The target is a bacterial thioredoxin peroxidase, an enzyme that reduces peroxides. The site is a mostly helical surface where a hydrophobic patch lies among charged side chains, many of them acidic.

Target sequence: MLKKGSIAPDFELKATPDQNIKLKDFLGKNVILAFYPADWSPVCSDQMALYNEMLKYFTKHNAQIFGVSVDSSWCHLAFQQDRKLHFPLLADFEPKGEISKAYGVYDEEAGESKRALFVIDKEGKIAWSYLSPKGINPGADGILDALEELK

Starting minibinder, 92 residues: GVAAALAAVKELAGAEREFRRLLRLLARGEVRTDRDFEDMVRVIRAMLESGLADAREYGEILVGVMLRIHRFLSEAQRREVEALYEKYIANQ

The predicted pose of the binder on its target:
């Protein structure tokens, strides 16, 4: 996976079926990327719920969070609506896992993204990254530490 | 212990440290006993009753997290967290 000091690979991914997000449009803000295997799983659901409750904290640190998985934008939309998530879930759908591969967090055997976190600074450089052990919710610890250091 | 945590949340820096500690415990599922749960609720209640607005916000975030990530809590514990929400958050 990409490490601290690397330039974060740019992307343009669907956030909704009708709306795209470009990473470079967020220069000047900190960006949190939460790569995860799939919508609906219990670990991913708990992880996304945690971040959803922390959105005010992220805003205080000039930070935007995005979830990233290989699920389609329609699957993300249903998941967001059902779980009342108020941050974008980006569809690394076609080419499948292209952005997950660029960040070094694609699981070729599972055909899904690994569970990994990146904090990207206001200049588009990776300030911190973490690969979560399989089946473990990484929490917010490292994100909070990284954001505090960037102040 | 819980006494040190209750003292810490009287000041903003202490409330922030307790906020991060409790978030870590919740995310990792490390609230293992009824006593751990009760101690955590006492600290959260102290945050919610704080005269410091940011400390109250930390408490509100923690209650929200517990309501969302509650599949390991007993039904009685869930009701206790819902009561915190109703008393301190819903009526604000």

All structures here are computed models of the complex, and the binding outcomes are predictions from them, not measurements.

The binder works mainly through helices 2 and 4. Its F19 and Y58 rest against target Y57, L23 against target M54, and V65 against target L50 and E53. Salt bridges join binder R20, R24, R68 and R71 to target D145, D141, E53 and D46, respectively, and binder D54 and E57 to target K60.

## Step 1: positions 58 and 65

Helix 4 takes Y to F at position 58 and V to I at position 65. The tyrosine contacts target Y57, and the valine target L50 and E53. Computationally, this binder compares very unfavorably with the start and has no reliable pose. Either the missing hydroxyl or the extra bulk could be responsible.

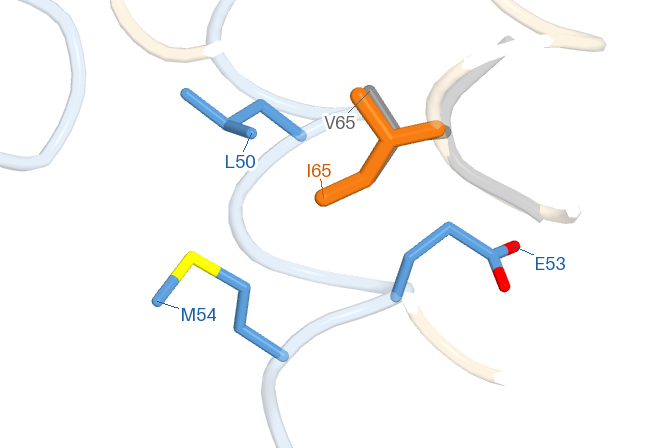
V to I at position 65, overlaid on the earlier pose, with the old side chain gray, the new one orange, and target L50, E53 and M54 blue. These views use one predicted model apiece and draw its polar contacts as dashes; a bond that most other predictions lack is treated as absent in the text.

## Step 2: position 61

The substitution is I to R at position 61, a helix 4 residue that only grazes target E53 and M54. Predicted affinity falls far below that of the start. No trustworthy complex emerges, perhaps because a long, charged side chain fits poorly beside the hydrophobic patch.

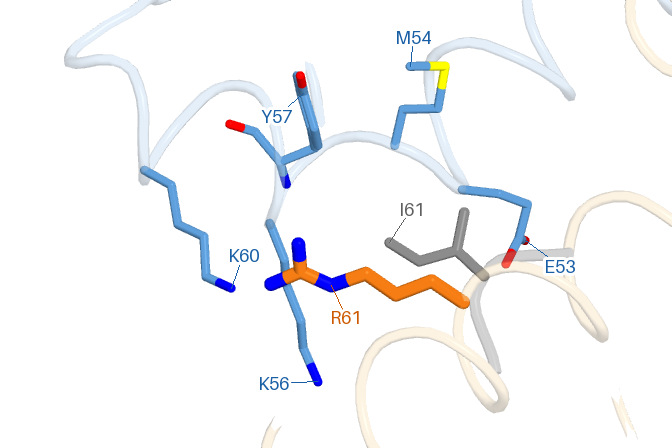
I to R at position 61, overlaid on the earlier pose with target E53, M54, K56, Y57 and K60.

## Step 3: positions 58 and 68

This step pairs Y to R at position 58 with R to A at position 68, both in helix 4. Binder Y58 lies against target Y57. Binder R68 contacts target A49, forms a salt bridge with target E53 and hydrogen bonds to the backbone of target R83. Following these substitutions, the target is expected to be bound far worse than by the start. The binder's placement is uncertain, and losing either side chain could explain the result.

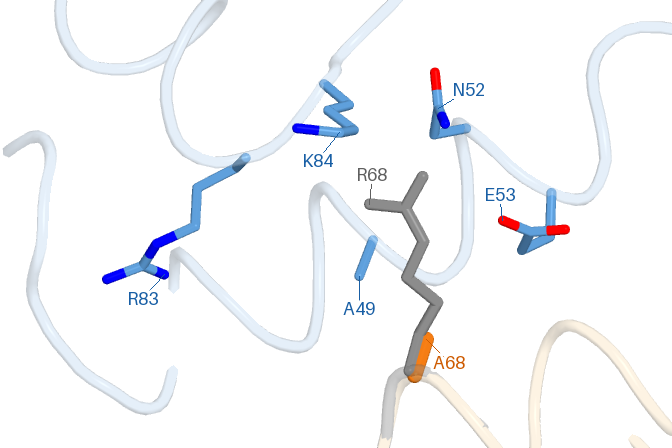
R to A at position 68, overlaid on the earlier pose with target A49, N52, E53, R83 and K84.

## Step 4: positions 34 and 85

Next come D to Q at position 34 in helix 3 and Y to R at position 85 in helix 5. Neither original residue has a lasting target contact. Computationally, this binder compares favorably with the start, so both substitutions are carried forward in the best design so far.

The new residues make no steady contact either, though binder E16 gains a hydrogen bond to target Y57. An indirect effect through the binder's fold or charge is plausible, but neither substitution can be credited alone.

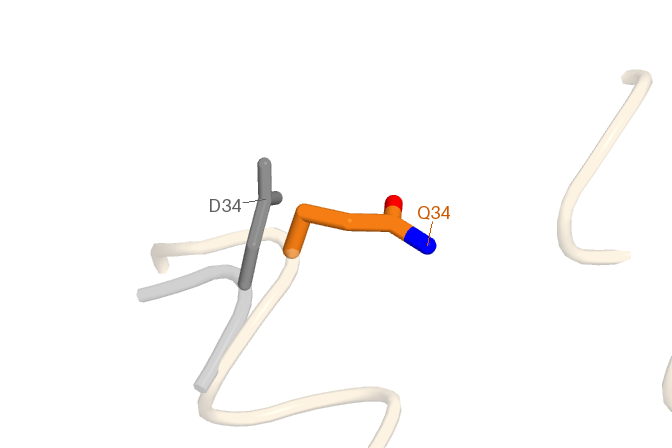
D to Q at position 34, with no target residue near enough to draw.

## Step 5: positions 47 and 60

Here M to F at position 47 in helix 3 accompanies E to R at position 60 in helix 4. The methionine has no steady target contact, and the glutamate brushes target K56. Affinity is predicted to drop sharply relative to the best design so far.

Neither new residue engages the target, and binder E57 loses its salt bridge to target K60. Arginine may be unwelcome near the target's lysines, or phenylalanine may disturb the binder's own packing.

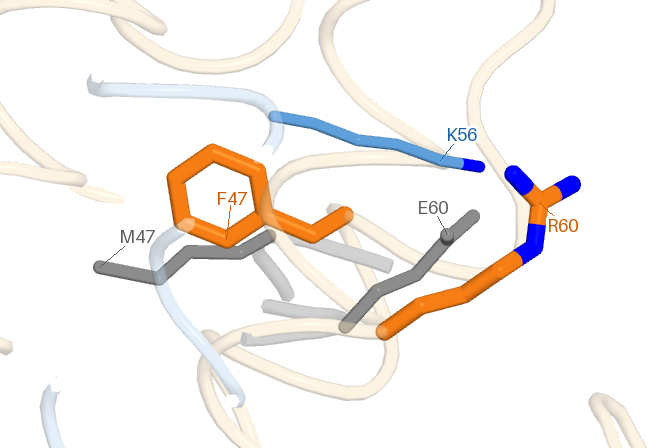
E to R at position 60 and M to F at position 47, with target K56.

## Step 6: positions 68 and 71

The substitutions are R to L at position 68 and R to L at position 71, a loop residue. Binder R68 now reaches the target backbone at both R83 and K84, besides target A49 and E53, while binder R71 pairs with target D46. The target is expected to be bound far worse than by the best design so far. There is no dependable pose, probably because leucine cannot replace the polar contacts to this acidic region.

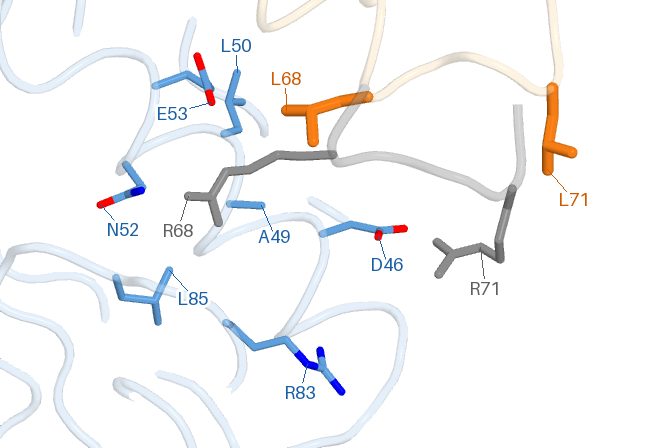
R to L at positions 68 and 71, with target D46, A49, L50, N52, E53, R83 and L85.

## Step 7: position 11

This step makes E to S at position 11, a loop residue without a steady target contact. In the computation, the variant compares unfavorably with the best design so far. Serine makes no steady contact either, so the contacts do not explain the decline.

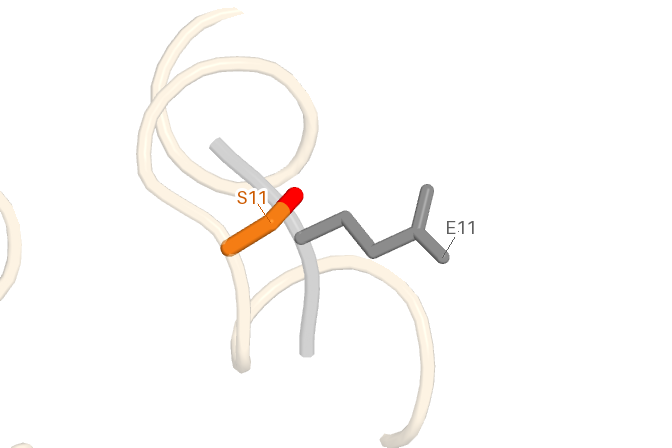
E to S at position 11, with no target residue close enough to show.

## Step 8: positions 19 and 71

F to Y at position 19 in helix 2 comes with R to H at position 71 in the loop. The phenylalanine sits against target Y57, and the arginine pairs with target D46. Predicted affinity decreases greatly from the best design so far, and the binder cannot be placed reliably. A hydroxyl may be costly in the hydrophobic patch, and mostly neutral histidine is probably a poor partner for aspartate. Either could be the cause.

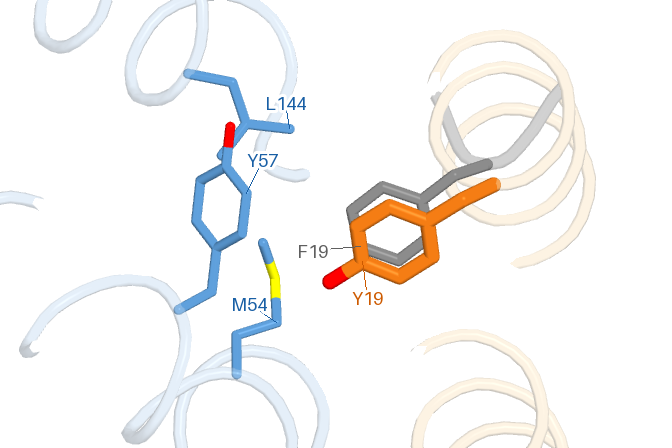
F to Y at position 19, with target M54, Y57 and L144.

## Step 9: position 68

R to W at position 68 replaces the helix 4 arginine that links target E53 to the target backbone at R83 and K84. Following this substitution, modeled binding is far worse than for the best design so far. No convincing pose results. The rigid indole may be too bulky here, and it cannot form the salt bridge.

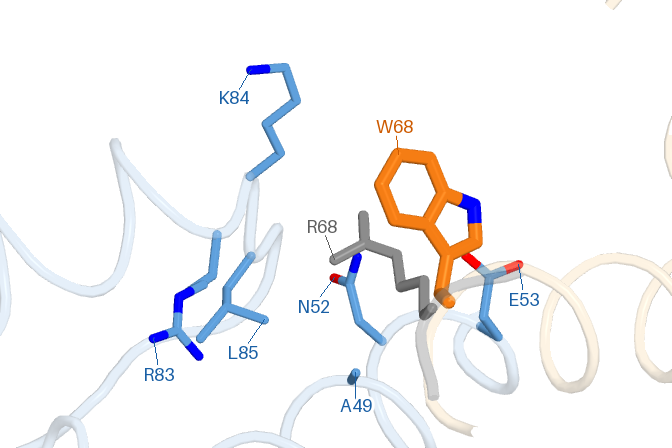
R to W at position 68, with target A49, N52, E53, R83, K84 and L85.

## Step 10: positions 23 and 68

This step combines L to A at position 23 in helix 2 with R to K at position 68. The leucine contacts target M54, and the arginine holds target E53 and the nearby backbone. Computationally, the variant compares very unfavorably with the best design so far.

The binder shifts, leaving its A23 grazing target L144 and its K68 against target E53 without a salt bridge. Binder E16 loses its hydrogen bond to target Y57, R24 its salt bridge to target D141, and V65 its contact with target E53. Reduced hydrophobic packing and lysine's more limited hydrogen bonding could both contribute.

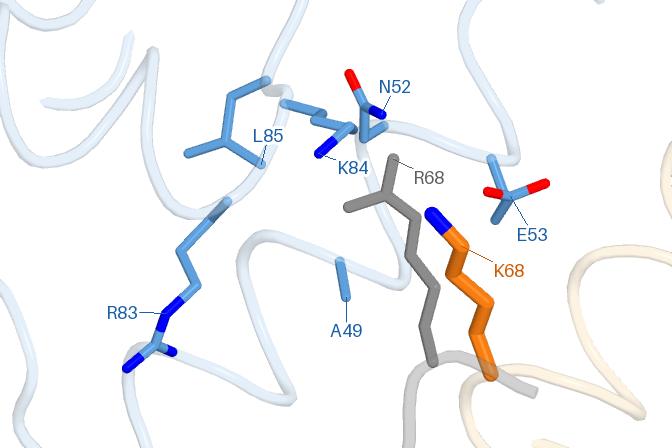
R to K at position 68, with target A49, N52, E53, R83, K84 and L85.

## Step 11: position 68

R to S at position 68 replaces the side chain that touches target A49, E53, R83 and K84. Affinity is predicted to stay about level with the best design so far, which keeps its arginine. Serine hydrogen bonds to target E53, suggesting that a suitable polar link to this glutamate can serve even without a positive charge.

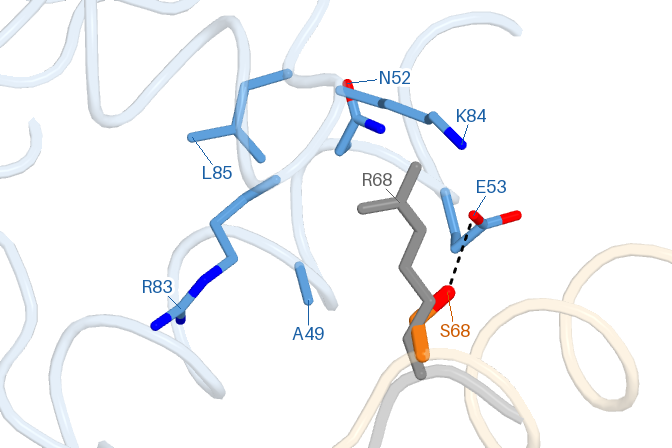
R to S at position 68, with target A49, N52, E53, R83, K84 and L85.

## Step 12: position 73

The substitution is L to G at position 73, a loop residue with no lasting target contact. Following it, the target is expected to be bound better than by the best design so far, and the glycine is carried forward. It has no steady target contact either. Glycine might let the loop near binder R71 settle more comfortably, but the contacts do not establish that.

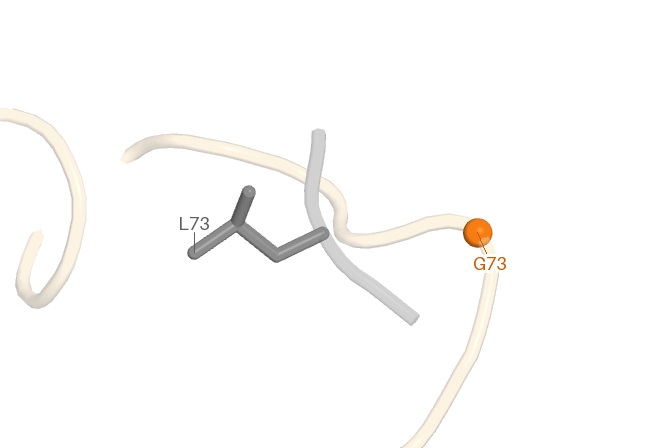
L to G at position 73, with the old binder overlaid on the new pose and no target residue near enough to draw.

## Step 13: position 65

V to H at position 65 changes the helix 4 residue resting on target L50 and E53. Computationally, this binder compares very unfavorably with the best design so far.

Histidine keeps only the contact with target L50. The backbone of binder H70 gains a hydrogen bond to target D46, but binder R71 loses its salt bridge there, and binder R24 no longer packs against target D141. The larger, polar ring probably fits poorly and unsettles the wider interface.

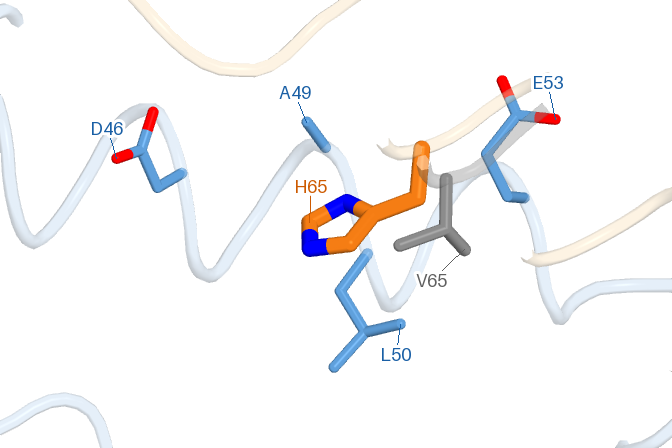
V to H at position 65, with target D46, A49, L50 and E53.

## Step 14: position 68

R to A at position 68 now appears alone, replacing the arginine that contacts target A49, E53 and the R83 backbone. Predicted affinity falls far below that of the best design so far.

Alanine makes no steady contact and the binder moves, losing its R24 packing against target D141 and its D54 salt bridge to target K60. Comparison with serine suggests that the polar link to target E53 matters, although serine was tried before the change at position 73.

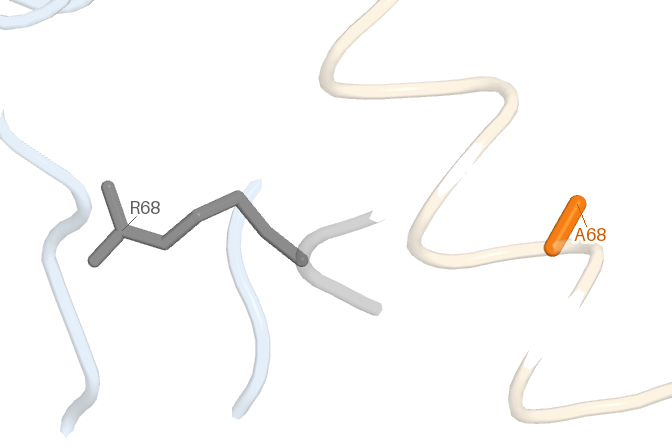
R to A at position 68, with the old binder overlaid on the new pose and no target residue close enough to show.

## Step 15: positions 23 and 68

L to K at position 23 joins R to E at position 68. The helix 2 leucine now contacts target L50 and M54, and the helix 4 arginine pairs with target E53. The target is expected to be bound far worse than by the best design so far, with no reliable pose. Charge on the hydrophobic patch and repulsion from target E53 are both plausible causes.

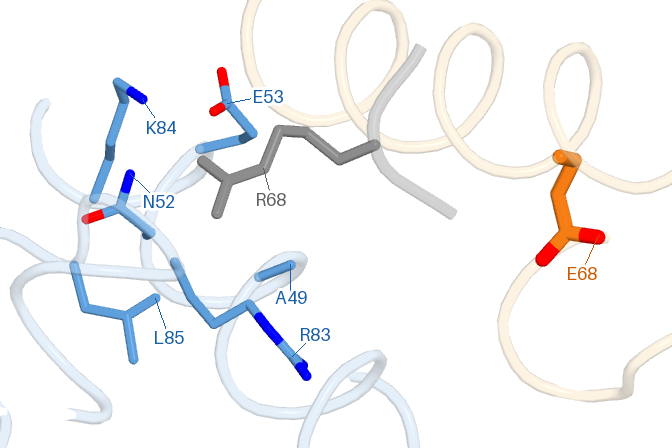
R to E at position 68, overlaid on the earlier pose with target A49, N52, E53, R83, K84 and L85.

## Step 16: positions 24 and 61

This step makes R to Y at position 24 in helix 2 and I to H at position 61 in helix 4. The arginine pairs with target D141, while the isoleucine lightly touches target E53, M54 and Y57. Computationally, the variant compares very unfavorably with the best design so far, and its placement is unresolved. The lost charge or the polar ring beside the hydrophobic patch could be responsible.

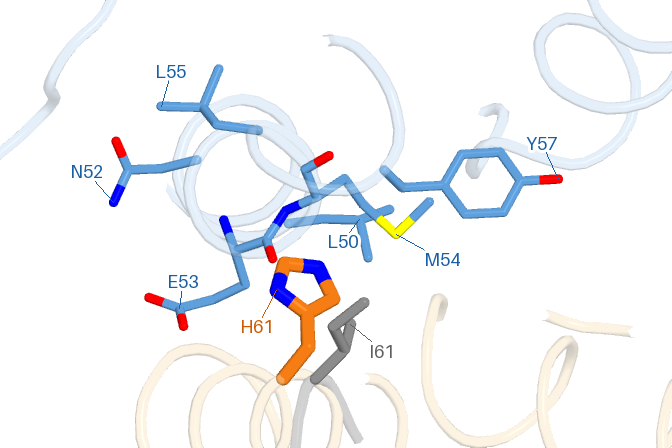
I to H at position 61, overlaid on the earlier pose with target L50, N52, E53, M54, L55 and Y57.

## What the predictions favor

The overall best is the step 12 design, carrying D to Q at position 34, L to G at position 73 and Y to R at position 85. It is predicted to bind far better than the start, with a confidently modeled interface, although none of these residues steadily touches the target.

Final sequence: GVAAALAAVKELAGAEREFRRLLRLLARGEVRTQRDFEDMVRVIRAMLESGLADAREYGEILVGVMLRIHRFGSEAQRREVEALREKYIANQ

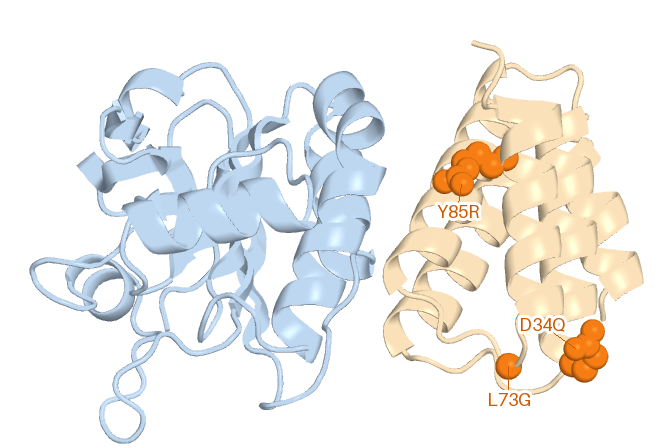
The whole final complex, with the target pale blue, the binder pale orange and side chains that differ from the start as orange spheres.

The predictions favor keeping the hydrophobic center: aromatic binder F19 and Y58 against target Y57, aliphatic L23 against target L50 and M54, compact V65 against target L50 and E53, and nonpolar I61 alongside. Of these, only positions 61 and 65 are tested alone.

Around that center, the favored design matches the target's charges, with binder arginines facing target D46, E53, D141 and D145, and acidic residues facing target K60. Binder position 68 appears to need a polar bond to target E53, which arginine or serine supplies. The models argue against alanine or tryptophan there, and against charged or bulky polar residues at the hydrophobic patch. They favor preserving this contact face and seeking gains in the scaffold that supports it.